Side-chain changes in an antibody against a SpoVT-AbrB domain protein

The starting design is an antibody Fv modelled against a SpoVT-AbrB domain-containing protein from Bacillaceae. Its heavy chain (HC) and light chain (LC) meet around a target loop and spread onto the surface on either side.

Target sequence: MSQTKELRRIRKSGHLTIPKSIREQLDISDGDVLMIMEQPLGLVMKPINEEHIFNESIVSNNGKVNIPIEIRRNLNINEETHFSVRLDMEKSAVVLEILEEEIG

Starting design: VH: EVQLVESGGGLVQPGGSLRLSCAASGFTFSDYIMNWVRQAPGKGLEWVSWIRGRINLNYYADSVKGRFTISRDNAKNSLSLQMNSLRDEDTAVYYCARAAKIDGYLTIDVWGQGTTVTVSS VL: DIQMTQSPSSVSASVGDRVTITCRASQGIDNDLAWYQQKPGKAPKFLIYAASRLASGVPSRFSGSGSGTDFTLTISSLQPEDFATYYCLQSWFIPFTFGGGTKVEIK

Structure prediction before any mutation:
């Protein structure tokens, strides 16, 4: 079974909406705190269970999550950046992969 | 047969510069994150830098930030490392390394044979 | 940066011995851990990814386990060609970080 991928863009404010289907499967509600981690292909968001050493963001109205400015700077994320957003059930995480924008 | 062949190593004085190259073959170069990893004589492996395949995104180890520049030329299947302001501690074998996504896990799967950089007075 | 601590730093063993090498991460890295084998004068060789999955062509005497912070590489019956230095690599956090290495040498 292939994983569902959804396309999302970051807003000028630095916010990105986690798809509702993913939020339902991970039991993510407004007010929850997510750990946000940089990765070579993008970033990962994960419900907080432990480990509070890294960036965190609170889920706000309708699944909106701010990507911290330091992460946006490090990954060169701006309002033109598009993400492939998918659920990783094995890691209980939301995976955001920065899409290649140029296709020749 | 995926191959990575490094070149450009040599002897250089402290404060000098050197440019390493890596020729890639046997795979679609632009699809892969490329890395430099180094190993000082008698020491362990140290990750140095990586660069994304198609977008302008790269990272550096703190020990080389501001002195080293990773770049790639996808038309020539070539990875480069420009090393400036070289120090004694930069003496190492430098490996070109490919990272691949295997079962969803990003890891280094292919290594070149290395090129040696010696920084000494 | 995530520190990867390997132990022991070296182990002396005989052909046929069971050898266990550990790698500990300073923070949880899930199962994003790889193992590499390196012989003197040679490039590292890819052995294991995802903590426990064998790379193509790697003999079944190699196995890996662990998740979170504690990981183990096991060689069930050491062969002459297995005398080498072994490194773990975490790829969950940027930057990637290697363990310090474990040298497996002839007793």
């Amino acid at each position: 079974m292939s994983q569902t991928k959804e396309l999302r863009r970051i807003r000028k404010s630095g916010h990105l909406t986690i798809p509702k289907s993913i939020r339902e499967q991970l039991d993510i509600s407004d007010g929850d705190v997510l750990m946000i981690m940089e990765q070579p292909l993008g970033l990962v968001m994960k419900p907080i269970n432990e480990e509070h050493i890294f960036n965190e963001s609170i889920v706000s109205n309708n699944g909106k999550v701010n990507i911290p400015i330091e992460i946006r700077r490090n990954l060169n994320i701006n309002e033109e950046t598009h993400f492939s957003v998918r659920l990783d059930m094995e890691k209980s995480a939301v995976v955001l992969e920065i899409l290649e924008e140029e296709i020749g | 047969e995926v191959q990575l062949v490094e070149s450009g190593g040599g002897l250089v004085q402290p404060g000098g510069s050197l440019r390493l190259s890596c020729a890639a073959s046997g795979f679609t170069f632009s699809d892969y994150i490329m890395n430099w990893v180094r190993q000082a004589p008698g020491k362990g492996l140290e990750w140095v830098s990586w660069i994304r395949g198609r977008i302008n995104l790269n990272y550096y180890a703190d020990s080389v930030k501001g002195r080293f520049t990773i770049s790639r030329d996808n038309a020539k299947n070539s990875l480069s490392l420009q090393m400036n302001s070289l120090r004694d501690e930069d003496t190492a074998v430098y490996y070109c390394a490919r990272a691949a996504k295997i079962d969803g896990y990003l890891t280094i799967d292919v290594w070149g044979q290395g090129t040696t950089v010696t920084v000494s007075s | 940066d995530i520190q990867m601590t390997q132990s022991p730093s070296s182990v002396s063993a005989s052909v046929g011995d069971r050898v266990t090498i550990t790698c500990r991460a300073s923070q949880g890295i899930d199962n994003d851990l790889a193992w590499y084998q390196q012989k003197p004068g040679k490039a590292p060789k890819f052995l294991i990814y995802a903590a426990s999955r064998l790379a193509s062509g790697v003999p079944s005497r190699f196995s890996g386990s662990g998740s979170g912070t504690d990981f183990t590489l096991t060689i069930s019956s050491l062969q002459p060609e297995d005398f080498a230095t072994y490194y773990c690599l975490q790829s969950w956090f940027i930057p990637f970080t290697f363990g310090g290495g474990t040298k497996v040498e002839i007793k």

Numbering is sequential along each chain. Binder residues carry HC or LC, and all others belong to the target. Both chains touch the loop at P40. The HC also reaches L41, L75, E97 and E100, while the LC lies over M37, F54 and K91.

Nothing here has been assayed: every structure and every effect on binding is a model's prediction. Each design is built from, and compared with, the best so far, called the baseline.

Q: Could you tell me whether W to T at HC position 50 improves affinity for the target?

A: No, predicted affinity drops sharply. HC W50, in CDR-H2, rests against P40, and with threonine the model cannot place the antibody reliably. Aromatic faces pack well against proline rings, and threonine is probably too small to do the same job.

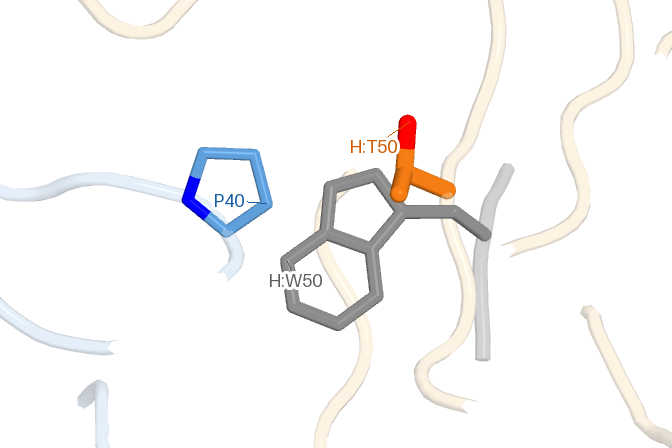
W to T at HC position 50, with the old side chain in gray, the new one in orange and target P40 in blue. These views use one predicted model apiece and draw its polar contacts as dashes; the discussion ignores those that don't recur across predictions.

Q: Would K to I at HC position 101, with D to R at LC position 32, tighten or loosen the grip?

A: Loosen it greatly, the model predicts. In the baseline, HC K101 in CDR-H3 forms a salt bridge with E97, as LC D32 in CDR-L1 does with K91. No dependable complex emerges for this design. Isoleucine cannot pair with an acid and arginine may repel K91, but the two effects cannot be separated here.

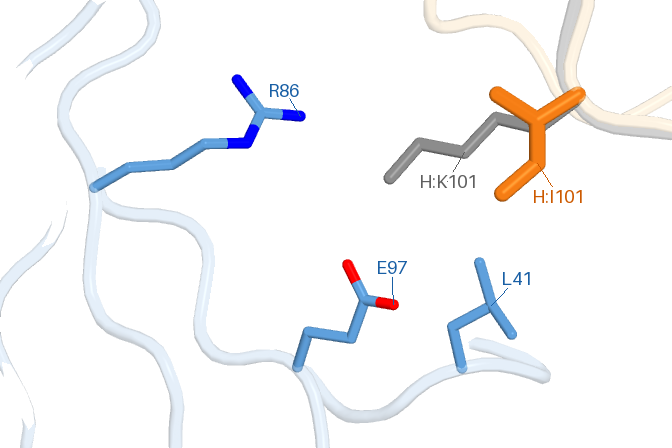
K to I at HC position 101, overlaid on the baseline pose near target L41, R86 and E97.

Q: Does binding survive I to A at HC position 33 intact?

A: No, predicted binding weakens. HC I33, in CDR-H1, covers P40 and L41. The alanine design's placement is uncertain, but a methyl group would likely leave this nonpolar pair less well covered.

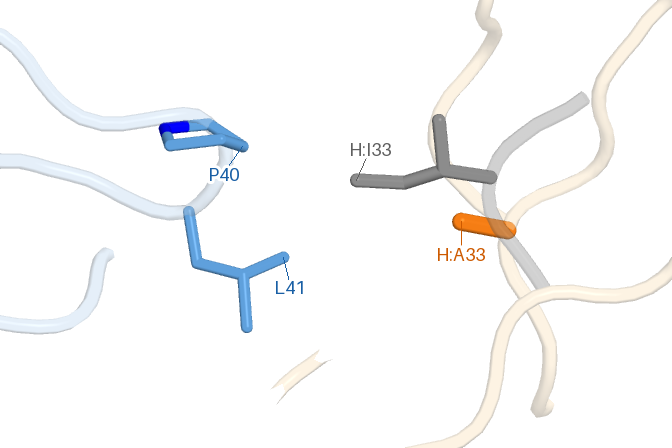
I to A at HC position 33, beside target P40 and L41.

Q: Which direction does binding move with R to T at HC position 54 and K to E at HC position 101?

A: Steeply downward, by prediction. HC R54 lies against E100 and HC K101 pairs with E97, while the new design has no trustworthy bound structure. It removes positive charge from an acidic region and puts an acid near E97, a plausible mismatch, though each change's share is unknown.

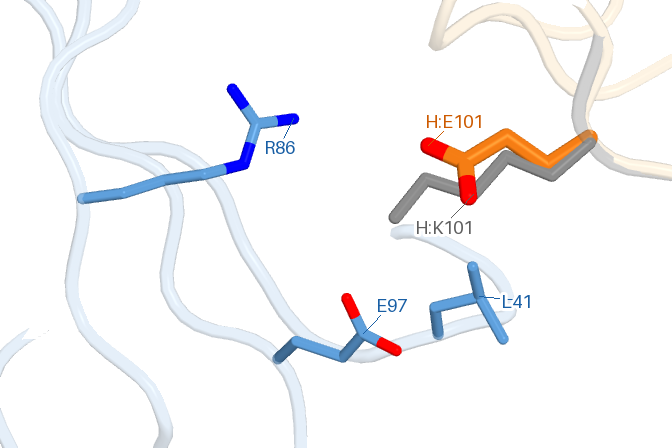
K to E at HC position 101, overlaid on the baseline pose near target L41, R86 and E97.

Q: Do D to S at LC position 30 and F to H at LC position 93 together improve affinity?

A: Yes, predicted affinity improves, and this design becomes the baseline. In CDR-L3, LC H93 keeps phenylalanine's contacts with M37 and F54, touches E38 and hydrogen bonds to its backbone. LC I94 gains a backbone bond to E38 as well, LC I2 meets F54 and LC W92 meets K46. LC S30 gives up aspartate's salt bridges to K46 and K91. A ring that also hydrogen bonds seems to suit this target strand, but neither change can be credited alone.

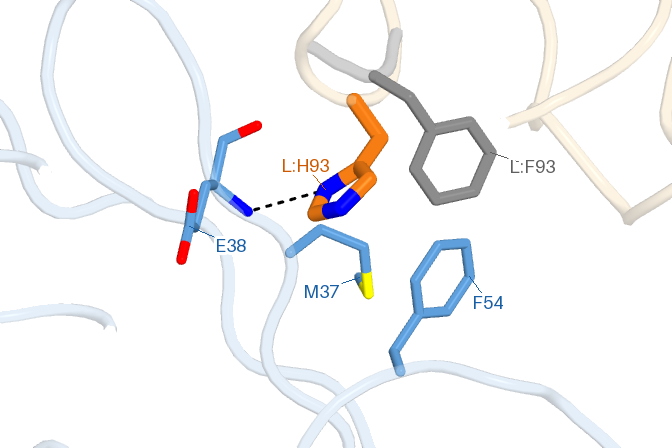
F to H at LC position 93, beside target M37, E38 and F54.

Q: Would G to N at HC position 53 tighten or loosen the grip?

A: Loosen it, in the model. Either residue only grazes E100, but elsewhere HC Y59 loses N74 and LC I94 stops packing against E38. The local contacts do not explain this; perhaps CDR-H2 needs glycine's backbone freedom.

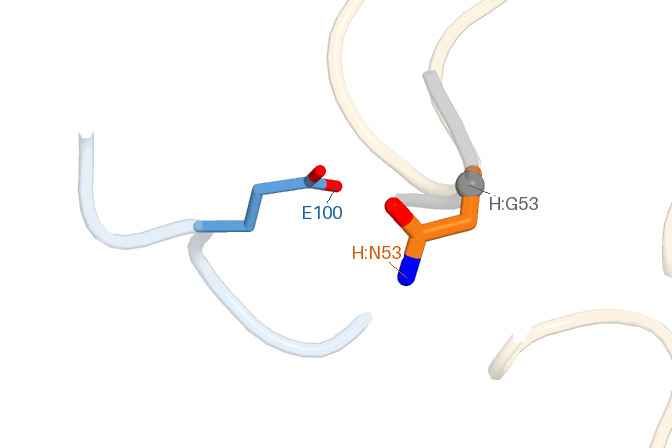
G to N at HC position 53, beside target E100.

Q: Does binding survive W to R at LC position 92 and I to R at LC position 94 intact?

A: No, it is predicted to weaken severely. LC W92 lies against M37, V44, K46 and K91, and LC I94 runs along E38, Q39 and P40. With the arginines, the model finds no convincing fit. Lost nonpolar packing and repulsion from the target lysines are both plausible causes.

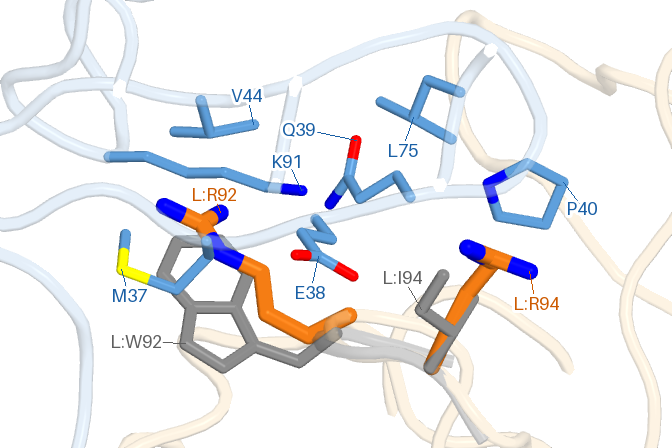
W to R at LC position 92 and I to R at LC position 94, overlaid on the baseline pose near target M37, E38, P40, V44 and K91.

Q: Which direction does binding move with R to S at HC position 52?

A: Nowhere; predicted binding stays about flat, and the baseline is kept. HC R52 forms a salt bridge with E100 and hydrogen bonds to the backbones of P40, L41 and I98. Serine retains only packing against L41, while LC S91 gains a backbone bond to Q39. Arginine's bonds may do little more than repay the cost of taking a flexible, charged side chain out of water.

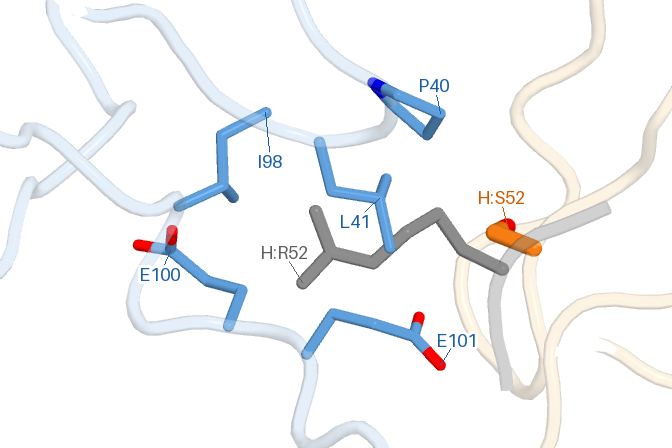
R to S at HC position 52, beside target P40, L41, I98 and E100.

Q: Could you tell me whether R to G at HC position 54, with D to G at LC position 32, improves affinity?

A: No, computed affinity drops a long way. The changes remove the side chains that touch E100 and pair with K91, and the resulting complex is uncertain. Either loss could matter, as could the flexibility that glycine adds to both loops.

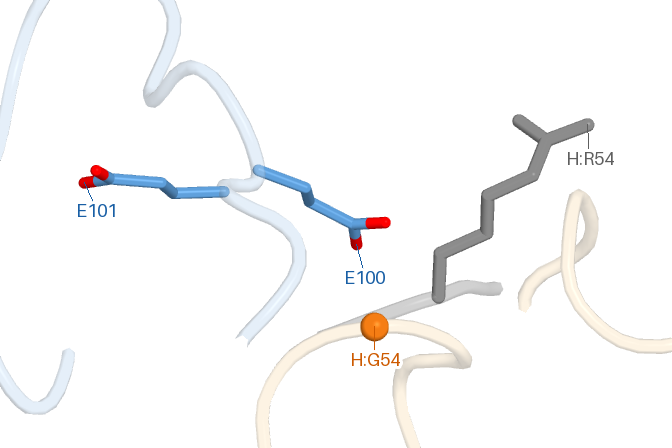
R to G at HC position 54, beside target E100 and E101.

Q: Would H to R at LC position 93 tighten or loosen the grip?

A: It is expected to loosen it. Arginine still reaches M37 but loses histidine's packing against E38 and F54 and its bond to the E38 backbone. LC I2 also leaves F54. New HC backbone bonds to E100 and N76 do not compensate, which suggests that a compact ring fits here better than a long chain.

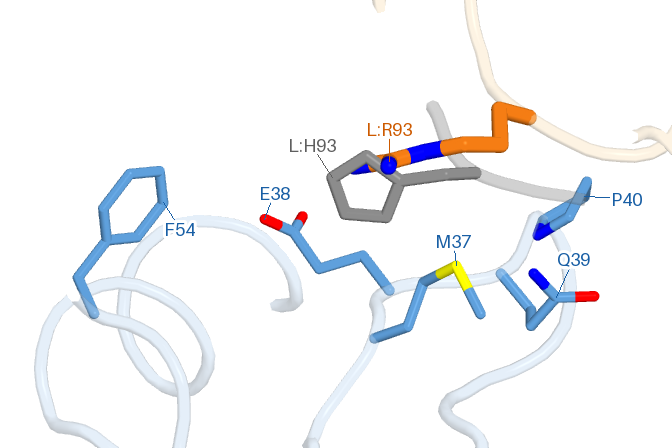
H to R at LC position 93, beside target M37, E38 and F54.

Q: Does binding survive I to Y at LC position 94 intact?

A: No, modelled binding weakens. Tyrosine still lies along E38, Q39 and P40 and hydrogen bonds to E38, but the backbone-to-backbone bond with that residue disappears, as does LC I2's contact with F54. The larger ring may nudge CDR-L3 out of line with the strand.

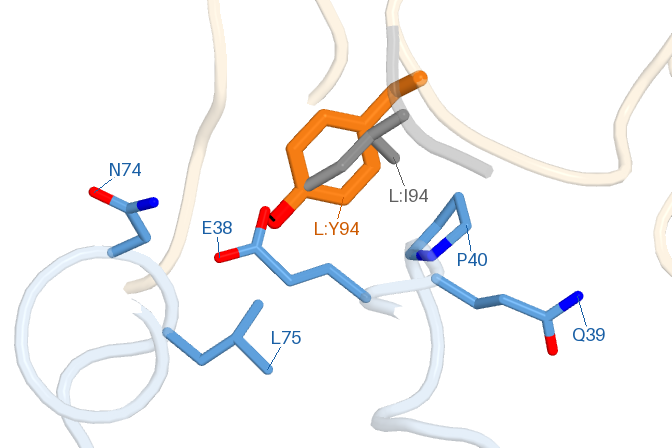
I to Y at LC position 94, beside target E38, Q39 and P40.

Q: Which direction does binding move with L to I at HC position 57?

A: Upward, by prediction, and the change joins the baseline. Leucine touches only L75, whereas isoleucine also reaches I98. Elsewhere, HC N56 gains a backbone bond to N76 and LC S30 a hydrogen bond to K91. Branching nearer the backbone seems to fit this hydrophobic patch better.

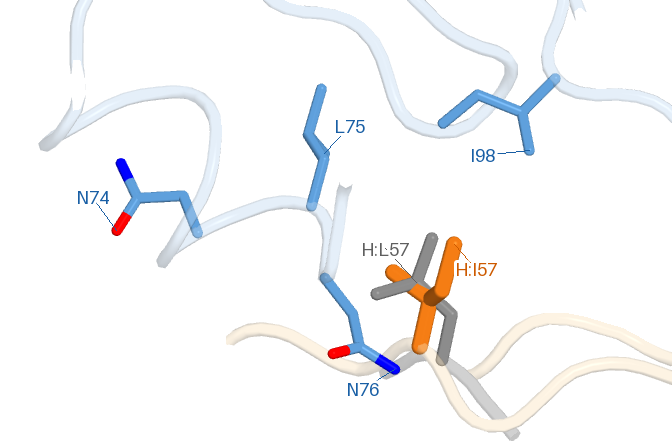
L to I at HC position 57, beside target N74, L75, N76 and I98.

Q: Does W to Y at HC position 50 improve affinity?

A: No, predicted affinity drops. In this baseline HC W50 spans P40 and L75. Tyrosine keeps only P40, and the bond from LC S30 to K91 is lost. Together with the threonine result, this suggests that the site needs the full breadth of tryptophan.

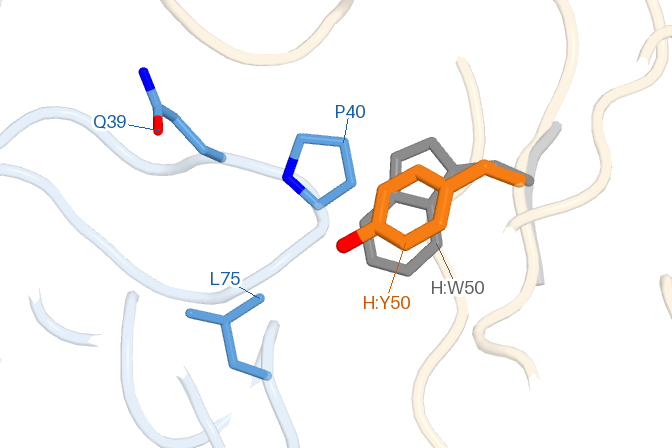
W to Y at HC position 50, beside target Q39, P40 and L75.

Q: Would K to S at HC position 101 tighten or loosen the grip?

A: Loosen it greatly, the model says. Lysine lies against L41 and pairs with E97, while serine makes no lasting contact. LC S30 and LC N31 also lose their bonds to K91. A long, positive side chain appears important here, and its loss may help explain both earlier designs that replace it.

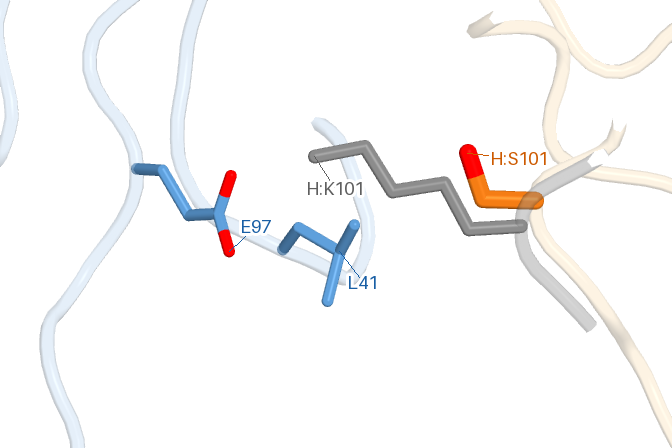
K to S at HC position 101, beside target L41 and E97.

Q: Does binding survive R to H at HC position 52 and Y to N at HC position 59 intact?

A: No, it weakens in the model. HC H52 hydrogen bonds to E100 but lacks arginine's salt bridge and bonds to the target backbone. HC N59 only brushes N74, where tyrosine packs. HC I57 also loses I98, and HC K101 loses L41. Since serine is tolerated at HC position 52, these indirect losses may matter more than arginine's missing bonds.

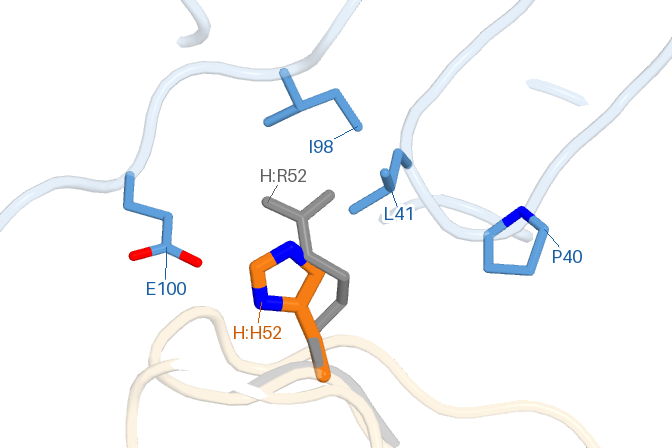
R to H at HC position 52, beside target P40, L41, I98 and E100.

Q: Which direction does binding move with Y to G at HC position 59?

A: Upward, as computed, and this design becomes the baseline. Glycine gives up tyrosine's contact with N74, and HC Y105 loses its bond to E90, but the framework residue HC W47 now meets P40. Removing the bulky ring may let the antibody settle more closely around that proline.

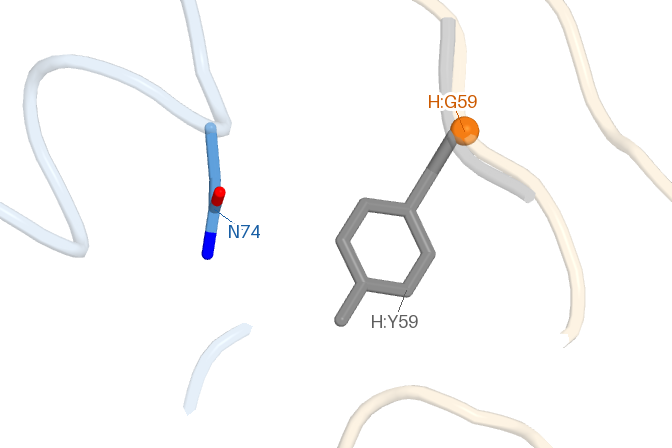
Y to G at HC position 59, beside target N74.

Q: Could you tell me whether I to D at HC position 57, with I to Y at LC position 94, improves affinity?

A: No, predicted affinity drops sharply. The baseline isoleucines cover L75 and I98 on one side and E38 to P40 on the other, and the new design cannot be placed with confidence. The tyrosine is unfavorable alone in an earlier baseline, and a charge against L75 and I98 probably adds to the cost.

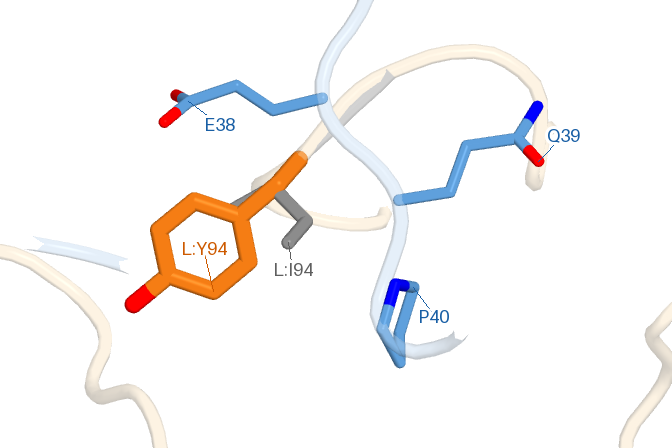
I to Y at LC position 94, overlaid on the baseline pose near target E38, Q39 and P40.

Q: Would R to Q at HC position 54, with I to K at LC position 94, tighten or loosen the grip?

A: Loosen it, by prediction. HC Q54 keeps a backbone bond to E100 but loses arginine's packing and salt bridge there. LC K94 stays with E38 but no longer covers Q39 or P40. Since those backbone bonds persist, the side-chain losses are the likely cause, in unknown proportions.

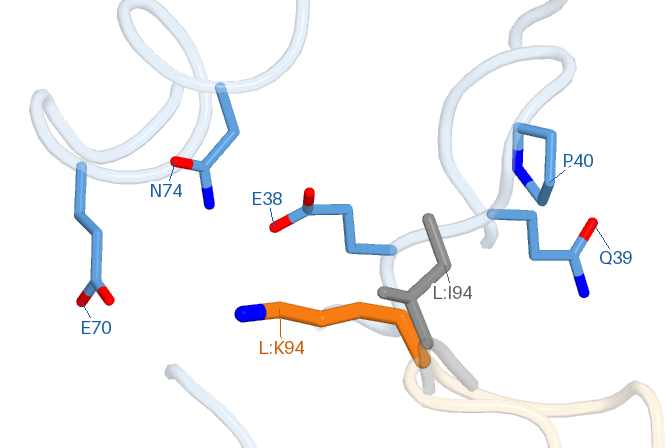
I to K at LC position 94, beside target E38, Q39 and P40.

The best design overall carries D to S at LC position 30, F to H at LC position 93, L to I at HC position 57 and Y to G at HC position 59. It is predicted to bind far better than the start, and its interface is modelled with confidence.

Final design: VH: EVQLVESGGGLVQPGGSLRLSCAASGFTFSDYIMNWVRQAPGKGLEWVSWIRGRININGYADSVKGRFTISRDNAKNSLSLQMNSLRDEDTAVYYCARAAKIDGYLTIDVWGQGTTVTVSS VL: DIQMTQSPSSVSASVGDRVTITCRASQGISNDLAWYQQKPGKAPKFLIYAASRLASGVPSRFSGSGSGTDFTLTISSLQPEDFATYYCLQSWHIPFTFGGGTKVEIK

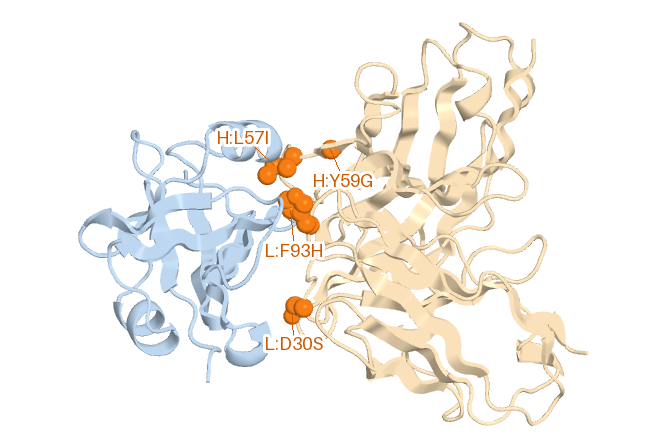
The final complex, with the target in pale blue, the binder in pale orange and the side chains that differ from the start as orange spheres.

The predictions favor a binder that surrounds P40 and L41 with nonpolar surface, using isoleucine at HC position 33 and tryptophan at HC position 50, and that covers L75 and I98 with isoleucine at HC position 57. Along M37 and E38, they favor histidine at LC position 93 and isoleucine at LC position 94, which combine packing with bonds to the target backbone, next to the broad ring of LC W92.

The clearest charge preference is for lysine at HC position 101, facing E97. HC R54 near E100 and LC D32 near K91 also look worth keeping, although, like LC W92, they are only changed in combination. Glycine is favored at HC positions 53 and 59, and HC position 52 tolerates serine despite arginine's many contacts. The predictions argue against shrinking HC I33 or HC W50, placing charges on the hydrophobic patches, setting like charges opposite E97 or K91, and putting a bulky ring at LC position 94.